A glutamate near the start of a C-terminal helix marked the site on the target, an archaeal arsenate reductase (ARSC1), with leucines and a proline close by. The binder was a 117-residue nanobody, numbered sequentially along its chain. All structures were computed, and every binding outcome was predicted from them rather than measured.

Target sequence: MKLYHNPRCSKSRQTLDLVNNESPEIVLYLKNPLSKQQIKDLITRLKDPISELIRWGDKEAPNKPEHIDSGVIIDILVENPKLMQRPILDNGKVAIICRPPEKSLDLF

Starting nanobody: QVQLQESGGGLVQPGGSLRLSCAASGSISSSDYMGWYRQAPGKQREPVAISGDGGRTMYAEPVKGRFTISRDNAQNKVYLQMNSLKPEDTAVYYCWLYDRSRGAESWGQGTQVTVSS

The two are predicted to dock like this:
Amino acid sequence: MKLYHNPRCSKSRQTLDLVNNESPEIVLYLKNPLSKQQIKDLITRLKDPISELIRWGDKEAPNKPEHIDSGVIIDILVENPKLMQRPILDNGKVAIICRPPEKSLDLF
Amino acid sequence: QVQLQESGGGLVQPGGSLRLSCAASGSISSSDYMGWYRQAPGKQREPVAISGDGGRTMYAEPVKGRFTISRDNAQNKVYLQMNSLKPEDTAVYYCWLYDRSRGAESWGQGTQVTVSS
Repeated sequence: MKLYHNPRCSKSRQTLDLVNNESPEIVLYLKNPLSKQQIKDLITRLKDPISELIRWGDKEAPNKPEHIDSGVIIDILVENPKLMQRPILDNGKVAIICRPPEKSLDLF
Repeated sequence: QVQLQESGGGLVQPGGSLRLSCAASGSISSSDYMGWYRQAPGKQREPVAISGDGGRTMYAEPVKGRFTISRDNAQNKVYLQMNSLKPEDTAVYYCWLYDRSRGAESWGQGTQVTVSS
């Protein structure tokens, strides 16, 4: 089980507290950015709409296109990892964006 | 927005029991998250027990085996049965709800629980 974590994000810290008993592998994706293949693989497991993987409201985000496919998402995140939505809980089969943090309960 | 009202707090001796109740003033879906948080003086608010769809529950480690969350979706209520209370359980206990359809959360005003001899 992996938690894609940003320690400066309150929802990411709250999710870590909720799932800590599961001893997740902490992925500090801002310090060690995901590869193109790792982003591709994460998208295949994501239960949430893939457009939600991008923080479109961030000042560094591009204008949201009308059509969003995995290629658009991968290109954005390779160029700017800060734009990835967090936290993400991933059990190796299914990944979910834990907003709110208590959504992590769905993978228990 | 749903309004939440807690009751059942009070002063109790160590080893005692209390049952917290929370009434919601609006429509509650079985898929909504409901639960209890607590905040001790000088500490951050922390989760105690969370109830989700399909009977899924999560308990903070310090309360496992002592506390039991339950809900009555027909009456829009959530309960926290607190057994074997310890002084470290002393806190303000907050009812919490997340409305999944609206993406909005609600908090109660809190009820004081004090465990002291």

## Trial 1: position 31

Aspartate in place of Ser31, in the binder's CDR1, could be thought of as neutral for predicted binding. Neither side chain touched the target steadily, so the added charge had no evident partner. The starting sequence remained the working design.

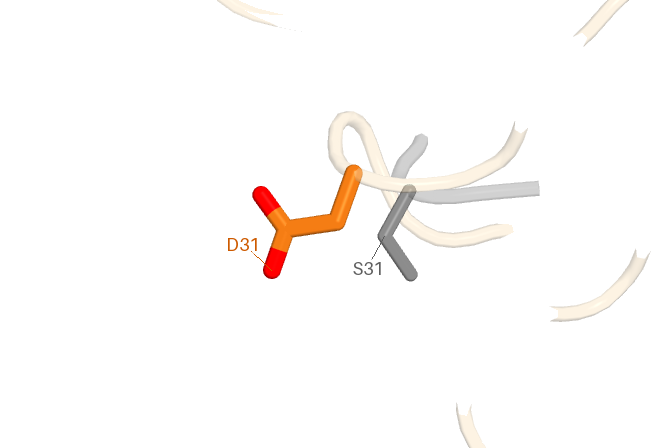
Aspartate in place of Ser31, with no target residue near enough to draw; close-ups show old side chains in gray, new ones in orange and target residues in blue. In every panel, a dashed line is a polar contact in that particular model; some don't hold up in repeat predictions, and the text doesn't count them.

## Trial 2: position 34

Judged against the working design, the variant with valine in place of Met34, in CDR1, had a firmer predicted hold. Neither residue made steady contact, although binder Glu61 gained packing against target Asn21. The smaller, branched side chain may have acted indirectly, through the nanobody's fold. The swap was kept.

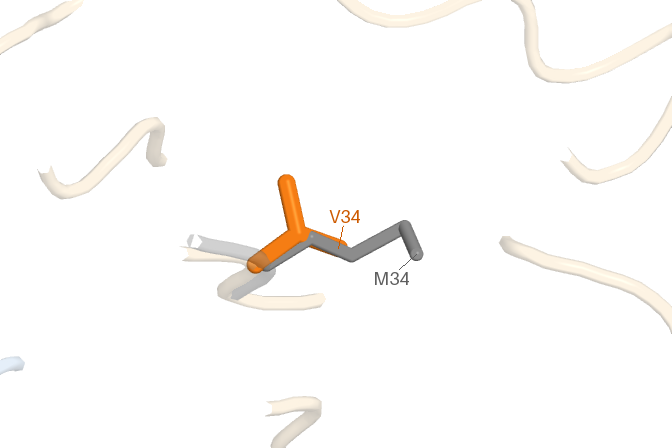
Valine in place of Met34, with no target residue close enough to show.

## Trial 3: position 96

Methionine in place of Trp96, in CDR3, greatly improved predicted binding and was carried forward. Both residues lay against target Glu102. Binder Tyr37 now also packed against target Gln14 and Glu102, and binder Tyr33 against target Leu105, while binder Glu61 lost its hydrogen bond to target Asn21. A slim, flexible chain probably let the surfaces settle closer than the rigid indole had.

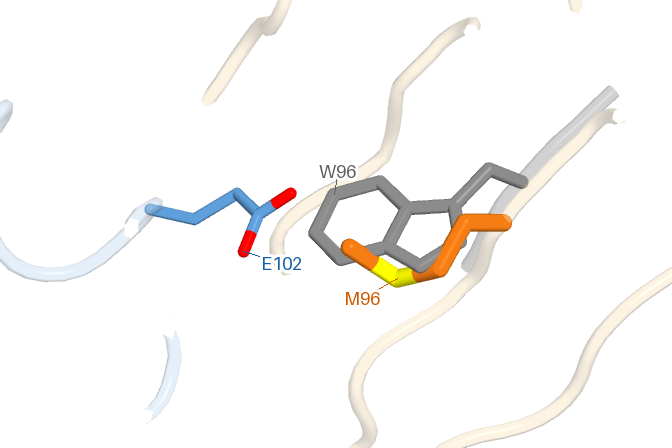
Methionine in place of Trp96, beside target Glu102.

## Trial 4: position 50

Phenylalanine in place of Ile50, in CDR2, amounted to a large predicted downgrade and was discarded. Isoleucine had touched target Leu18, Glu102 and Leu105, whereas the ring kept only Glu102. Binder Tyr37 lost its packing, and two pairs of like charges drew close. The space between the leucines apparently required a particular shape as well as hydrophobicity.

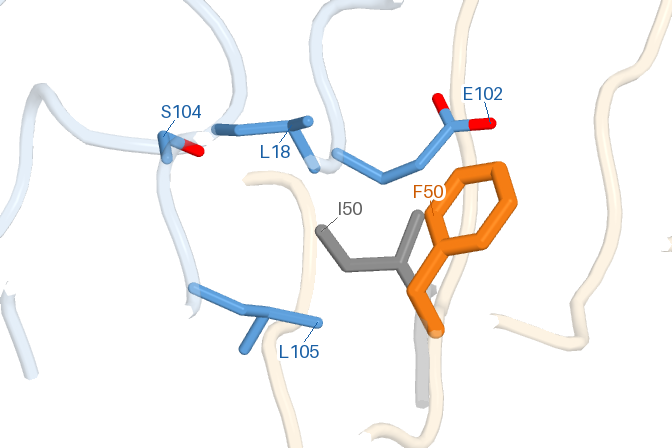
Phenylalanine in place of Ile50, with target Leu18, Glu102 and Leu105.

## Trial 5: positions 50 and 96

With leucine in place of Ile50 in CDR2 and glutamate in place of Met96 in CDR3, the modelled hold was far looser than the working design's. Leucine retained target Leu18 and Glu102 but missed Leu105, and the new glutamate brought a negative charge close to target Glu102. Poorer packing and repulsion were both plausible causes, and neither swap was kept.

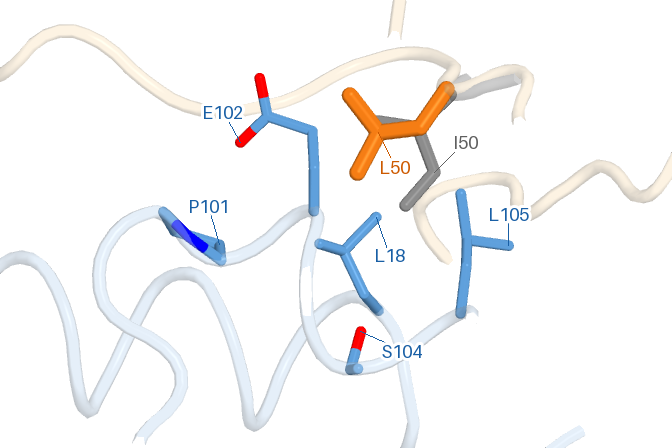
Leucine in place of Ile50, with target Leu18, Glu102 and Leu105.

## Trial 6: position 103

Arginine in place of Gly103, in CDR3, improved predicted binding and joined the working design. Glycine had made no steady contact, but the long, positive side chain formed a salt bridge with target Glu52. That pairing seemingly outweighed the loss of contacts from binder Tyr59 and Glu61 to target Asn21.

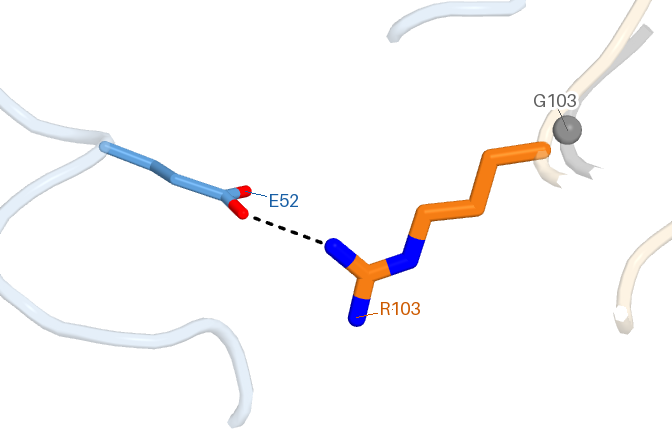
Arginine in place of Gly103, with target Glu52.

## Trial 7: position 50

Arginine in place of Ile50, in CDR2, counted as a severe downgrade to predicted binding and was dropped. The variant could not be placed reliably on the target, so its contacts were unknown. A long, charged chain presumably fitted poorly where isoleucine had met target Leu18 and Leu105, even with Glu102 nearby.

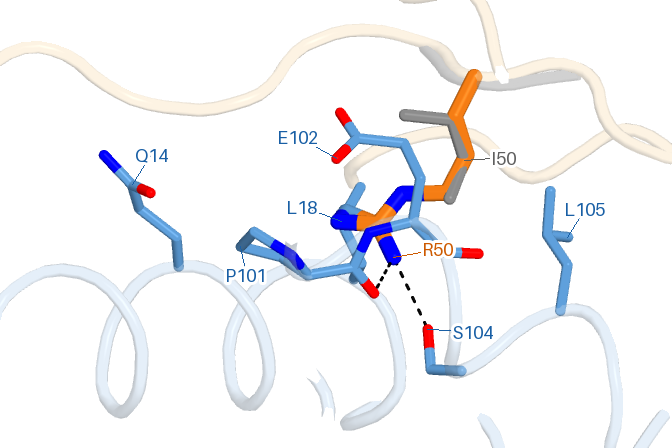
Arginine in place of Ile50, with target Leu18, Glu102 and Leu105.

## Trial 8: position 98

Relative to the working design, glycine in place of Tyr98, in CDR3, gave a much looser computed hold and was rejected. The tyrosine had rested on target Pro100, which glycine only grazed, and binder Ile50 and Arg56 lost contacts with target Leu105. Aromatic rings pack well against proline, and this one may have steadied the wider interface.

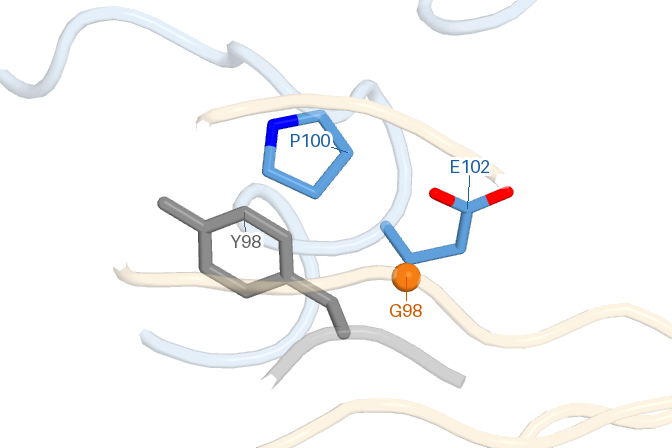
Glycine in place of Tyr98, near target Pro100 and Glu102.

## Trial 9: position 51

Asparagine in place of Ser51, in CDR2, sharply weakened predicted binding and was not retained. Both residues merely brushed target Leu105. Elsewhere, the salt bridge from binder Glu105 to target Lys11 disappeared, but the local contacts did not explain so large an effect.

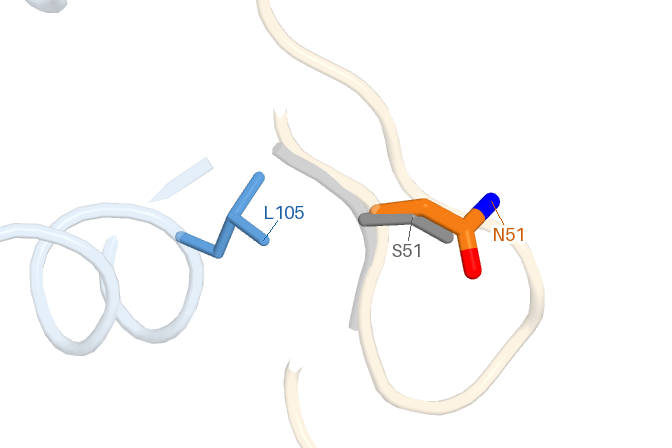
Asparagine in place of Ser51, near target Leu105.

## Trial 10: positions 58 and 104

Arginine in place of Met58 in CDR2, with glutamate in place of Ala104 in CDR3, represented a predicted upgrade, and both were kept. Methionine had packed against target Leu18, Val19, Leu105 and Phe108. Arginine preserved the last two contacts, hydrogen-bonded to target Asn21 and the Leu18 backbone, and formed a salt bridge with target Glu22. Binder position 104 made no steady contact before or after. Arginine was thus the likelier contributor, though neither swap was tested alone.

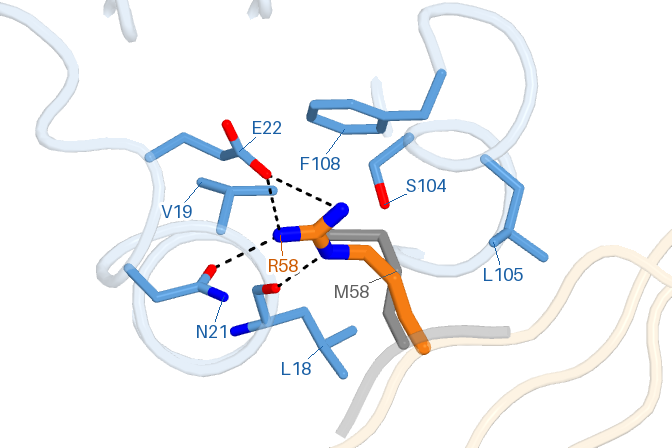
Arginine in place of Met58, with target Leu18, Asn21, Glu22, Leu105 and Phe108.

## Trial 11: position 35

Judged against the working design, tyrosine in place of Gly35, in CDR1, left the predicted hold far looser and was set aside. Glycine had only just reached target Glu102, and the variant yielded no dependable binding geometry. There was probably no room for a ring at this spot.

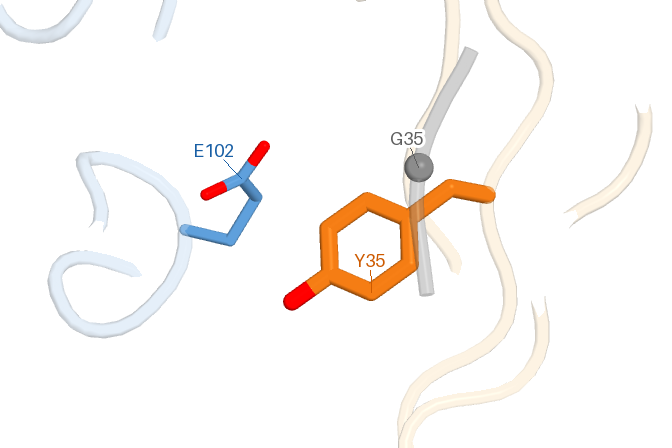
Tyrosine in place of Gly35, beside target Glu102.

## Trial 12: positions 98 and 100

Lysines in place of Tyr98 and Arg100, both in CDR3, greatly weakened modelled binding and were discarded. Binder Lys98 still touched target Pro100 and added a salt bridge to target Glu102, while binder Lys100 preserved the bridge to target Asp106. Binder Glu105, however, lost its bridge to target Lys11. The new charge pair apparently could not offset the losses, which could not be assigned to either swap.

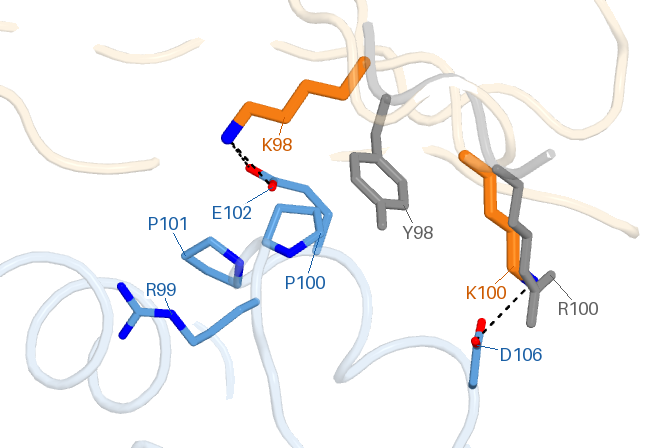
Lysines in place of Tyr98 and Arg100, with target Pro100, Glu102 and Asp106.

## Trial 13: position 105

Phenylalanine in place of Glu105, in CDR3, was a major downgrade in the predictions and was not adopted. The ring packed against target Pro100, but the salt bridge to target Lys11 was gone, as was a hydrogen bond from the binder's Arg45 backbone to target Gln14. Charge pairing seemed more valuable here than added nonpolar contact.

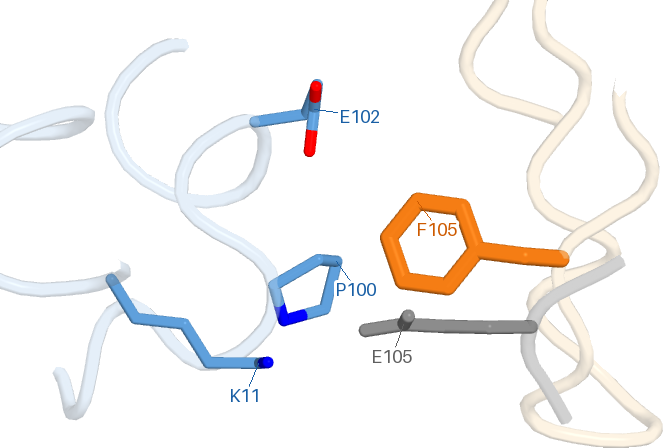
Phenylalanine in place of Glu105, with target Lys11, Pro100 and Glu102.

## Trial 14: position 98

Compared with the working design, proline in place of Tyr98, in CDR3, gave a far looser predicted hold and was rejected. No reliable bound arrangement emerged. Like glycine and lysine, proline offered target Pro100 no aromatic face, and it may also have distorted the binder's backbone.

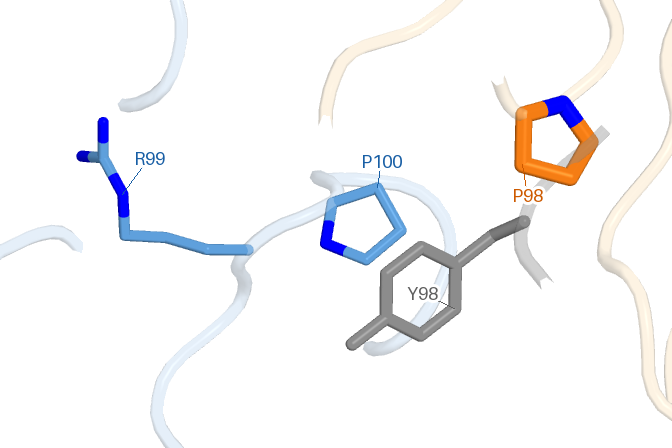
Proline in place of Tyr98, near target Arg99 and Pro100.

## Trial 15: position 96

Glycine in place of Met96, in CDR3, weakened predicted binding, so methionine stayed. Methionine by then packed against target Pro100 and Glu102, whereas glycine reached neither steadily. Given the earlier result with tryptophan, the space appeared to suit a side chain of intermediate size.

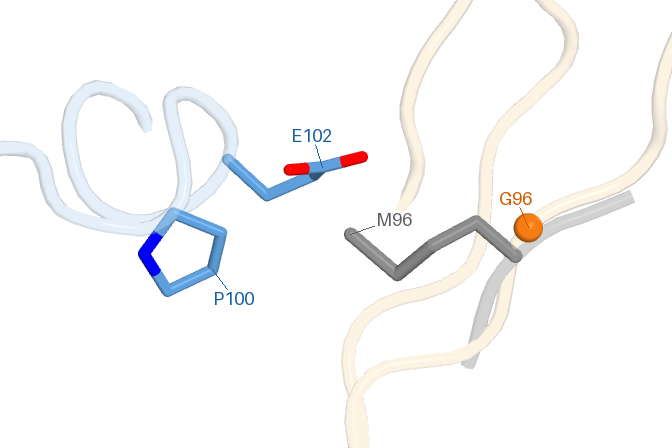
Glycine in place of Met96, with target Pro100 and Glu102.

## Trial 16: positions 96 and 101

Tryptophan in place of Met96 and arginine in place of Ser101, both in CDR3, made for a steep predicted downgrade and were dropped. Tryptophan touched target Glu102 but not Pro100, and the binder's framework lost hydrogen bonds to target Arg13 and Gln14. Binder position 101 made no steady contact in either form. The result agreed with trial 3, although a contribution from arginine could not be excluded.

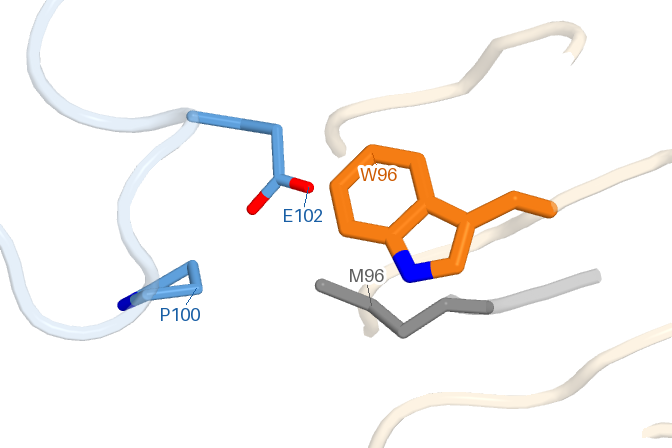
Tryptophan in place of Met96, with target Pro100 and Glu102.

## Trial 17: positions 33 and 103

With glutamate in place of Tyr33 in CDR1 and leucine in place of Arg103 in CDR3, the computed hold was much looser than the working design's, and neither was kept. The complex could not be modelled with confidence. Tyrosine had packed against target Glu102 and Lys103 and hydrogen-bonded to target Asp106, an acidic setting likely to repel glutamate. Leucine could not replace the salt bridge to target Glu52. Either swap could have been responsible.

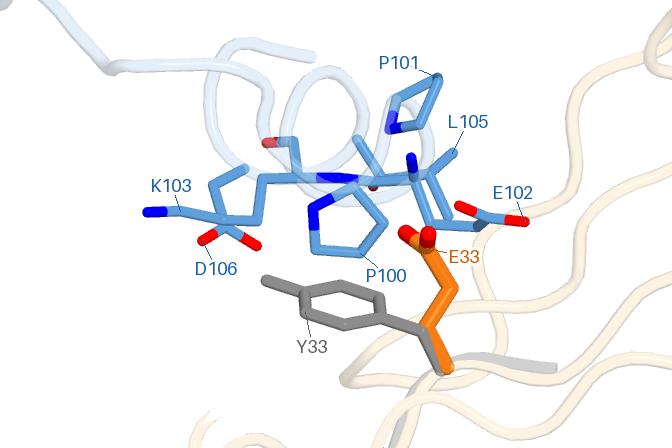
Glutamate in place of Tyr33, with the variant laid onto the earlier design's pose near target Glu102, Lys103 and Asp106.

## Trial 18: position 58

Phenylalanine in place of Arg58, in CDR2, markedly weakened predicted binding and was discarded. The ring touched only target Leu18, giving up arginine's hydrogen bonds, its salt bridge to target Glu22 and its packing against target Leu105 and Phe108. Methionine had also reached those last two residues, suggesting that length and flexibility mattered alongside charge.

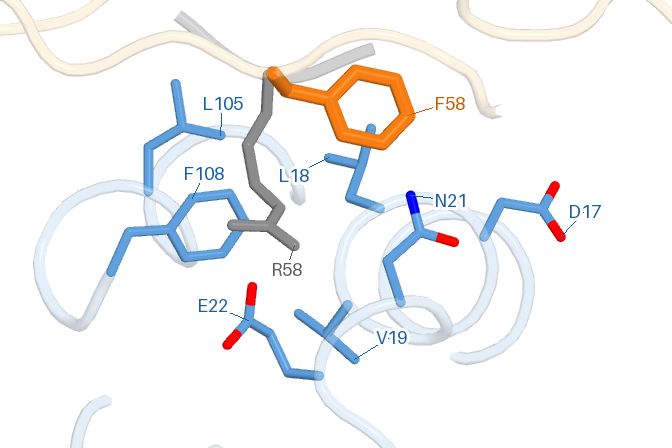
Phenylalanine in place of Arg58, with target Leu18, Asn21, Glu22, Leu105 and Phe108.

## Final design

The best design overall came from trial 10 and carried Val34, Arg58, Met96, Arg103 and Glu104. Its interface was modelled with confidence, and its predicted binding was far better than that of the starting nanobody.

Final sequence: QVQLQESGGGLVQPGGSLRLSCAASGSISSSDYVGWYRQAPGKQREPVAISGDGGRTRYAEPVKGRFTISRDNAQNKVYLQMNSLKPEDTAVYYCMLYDRSRREESWGQGTQVTVSS

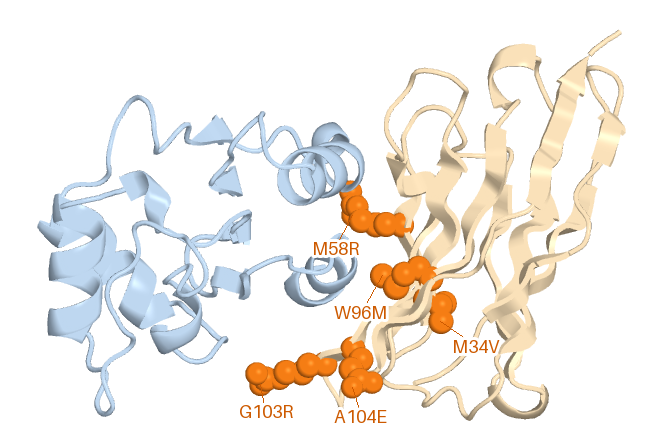
The final complex, with the target in pale blue, the binder in pale orange and side chains differing from the start as orange spheres.

## What the predictions favored

At the centre, the predictions favored closely fitted, uncharged binder residues around target Glu102: Tyr33, Tyr37, a flexible Met96 and a branched Ile50, which also reached target Leu18 and Leu105. They favored an aromatic binder Tyr98 against target Pro100 and small residues at binder positions 35 and 51. Val34 helped without steady contact of its own.

Around this centre, the preferred design paired binder Arg58, Arg100 and Arg103 with target Glu22, Asp106 and Glu52, respectively, and binder Glu105 with target Lys11. The predictions argued against large rings at binder positions 35, 50, 58, 96 and 105, and against replacing Tyr98. Variants that put a charge at binder position 33, 50, 96 or 98 also fared poorly, although only position 50 was tested that way alone.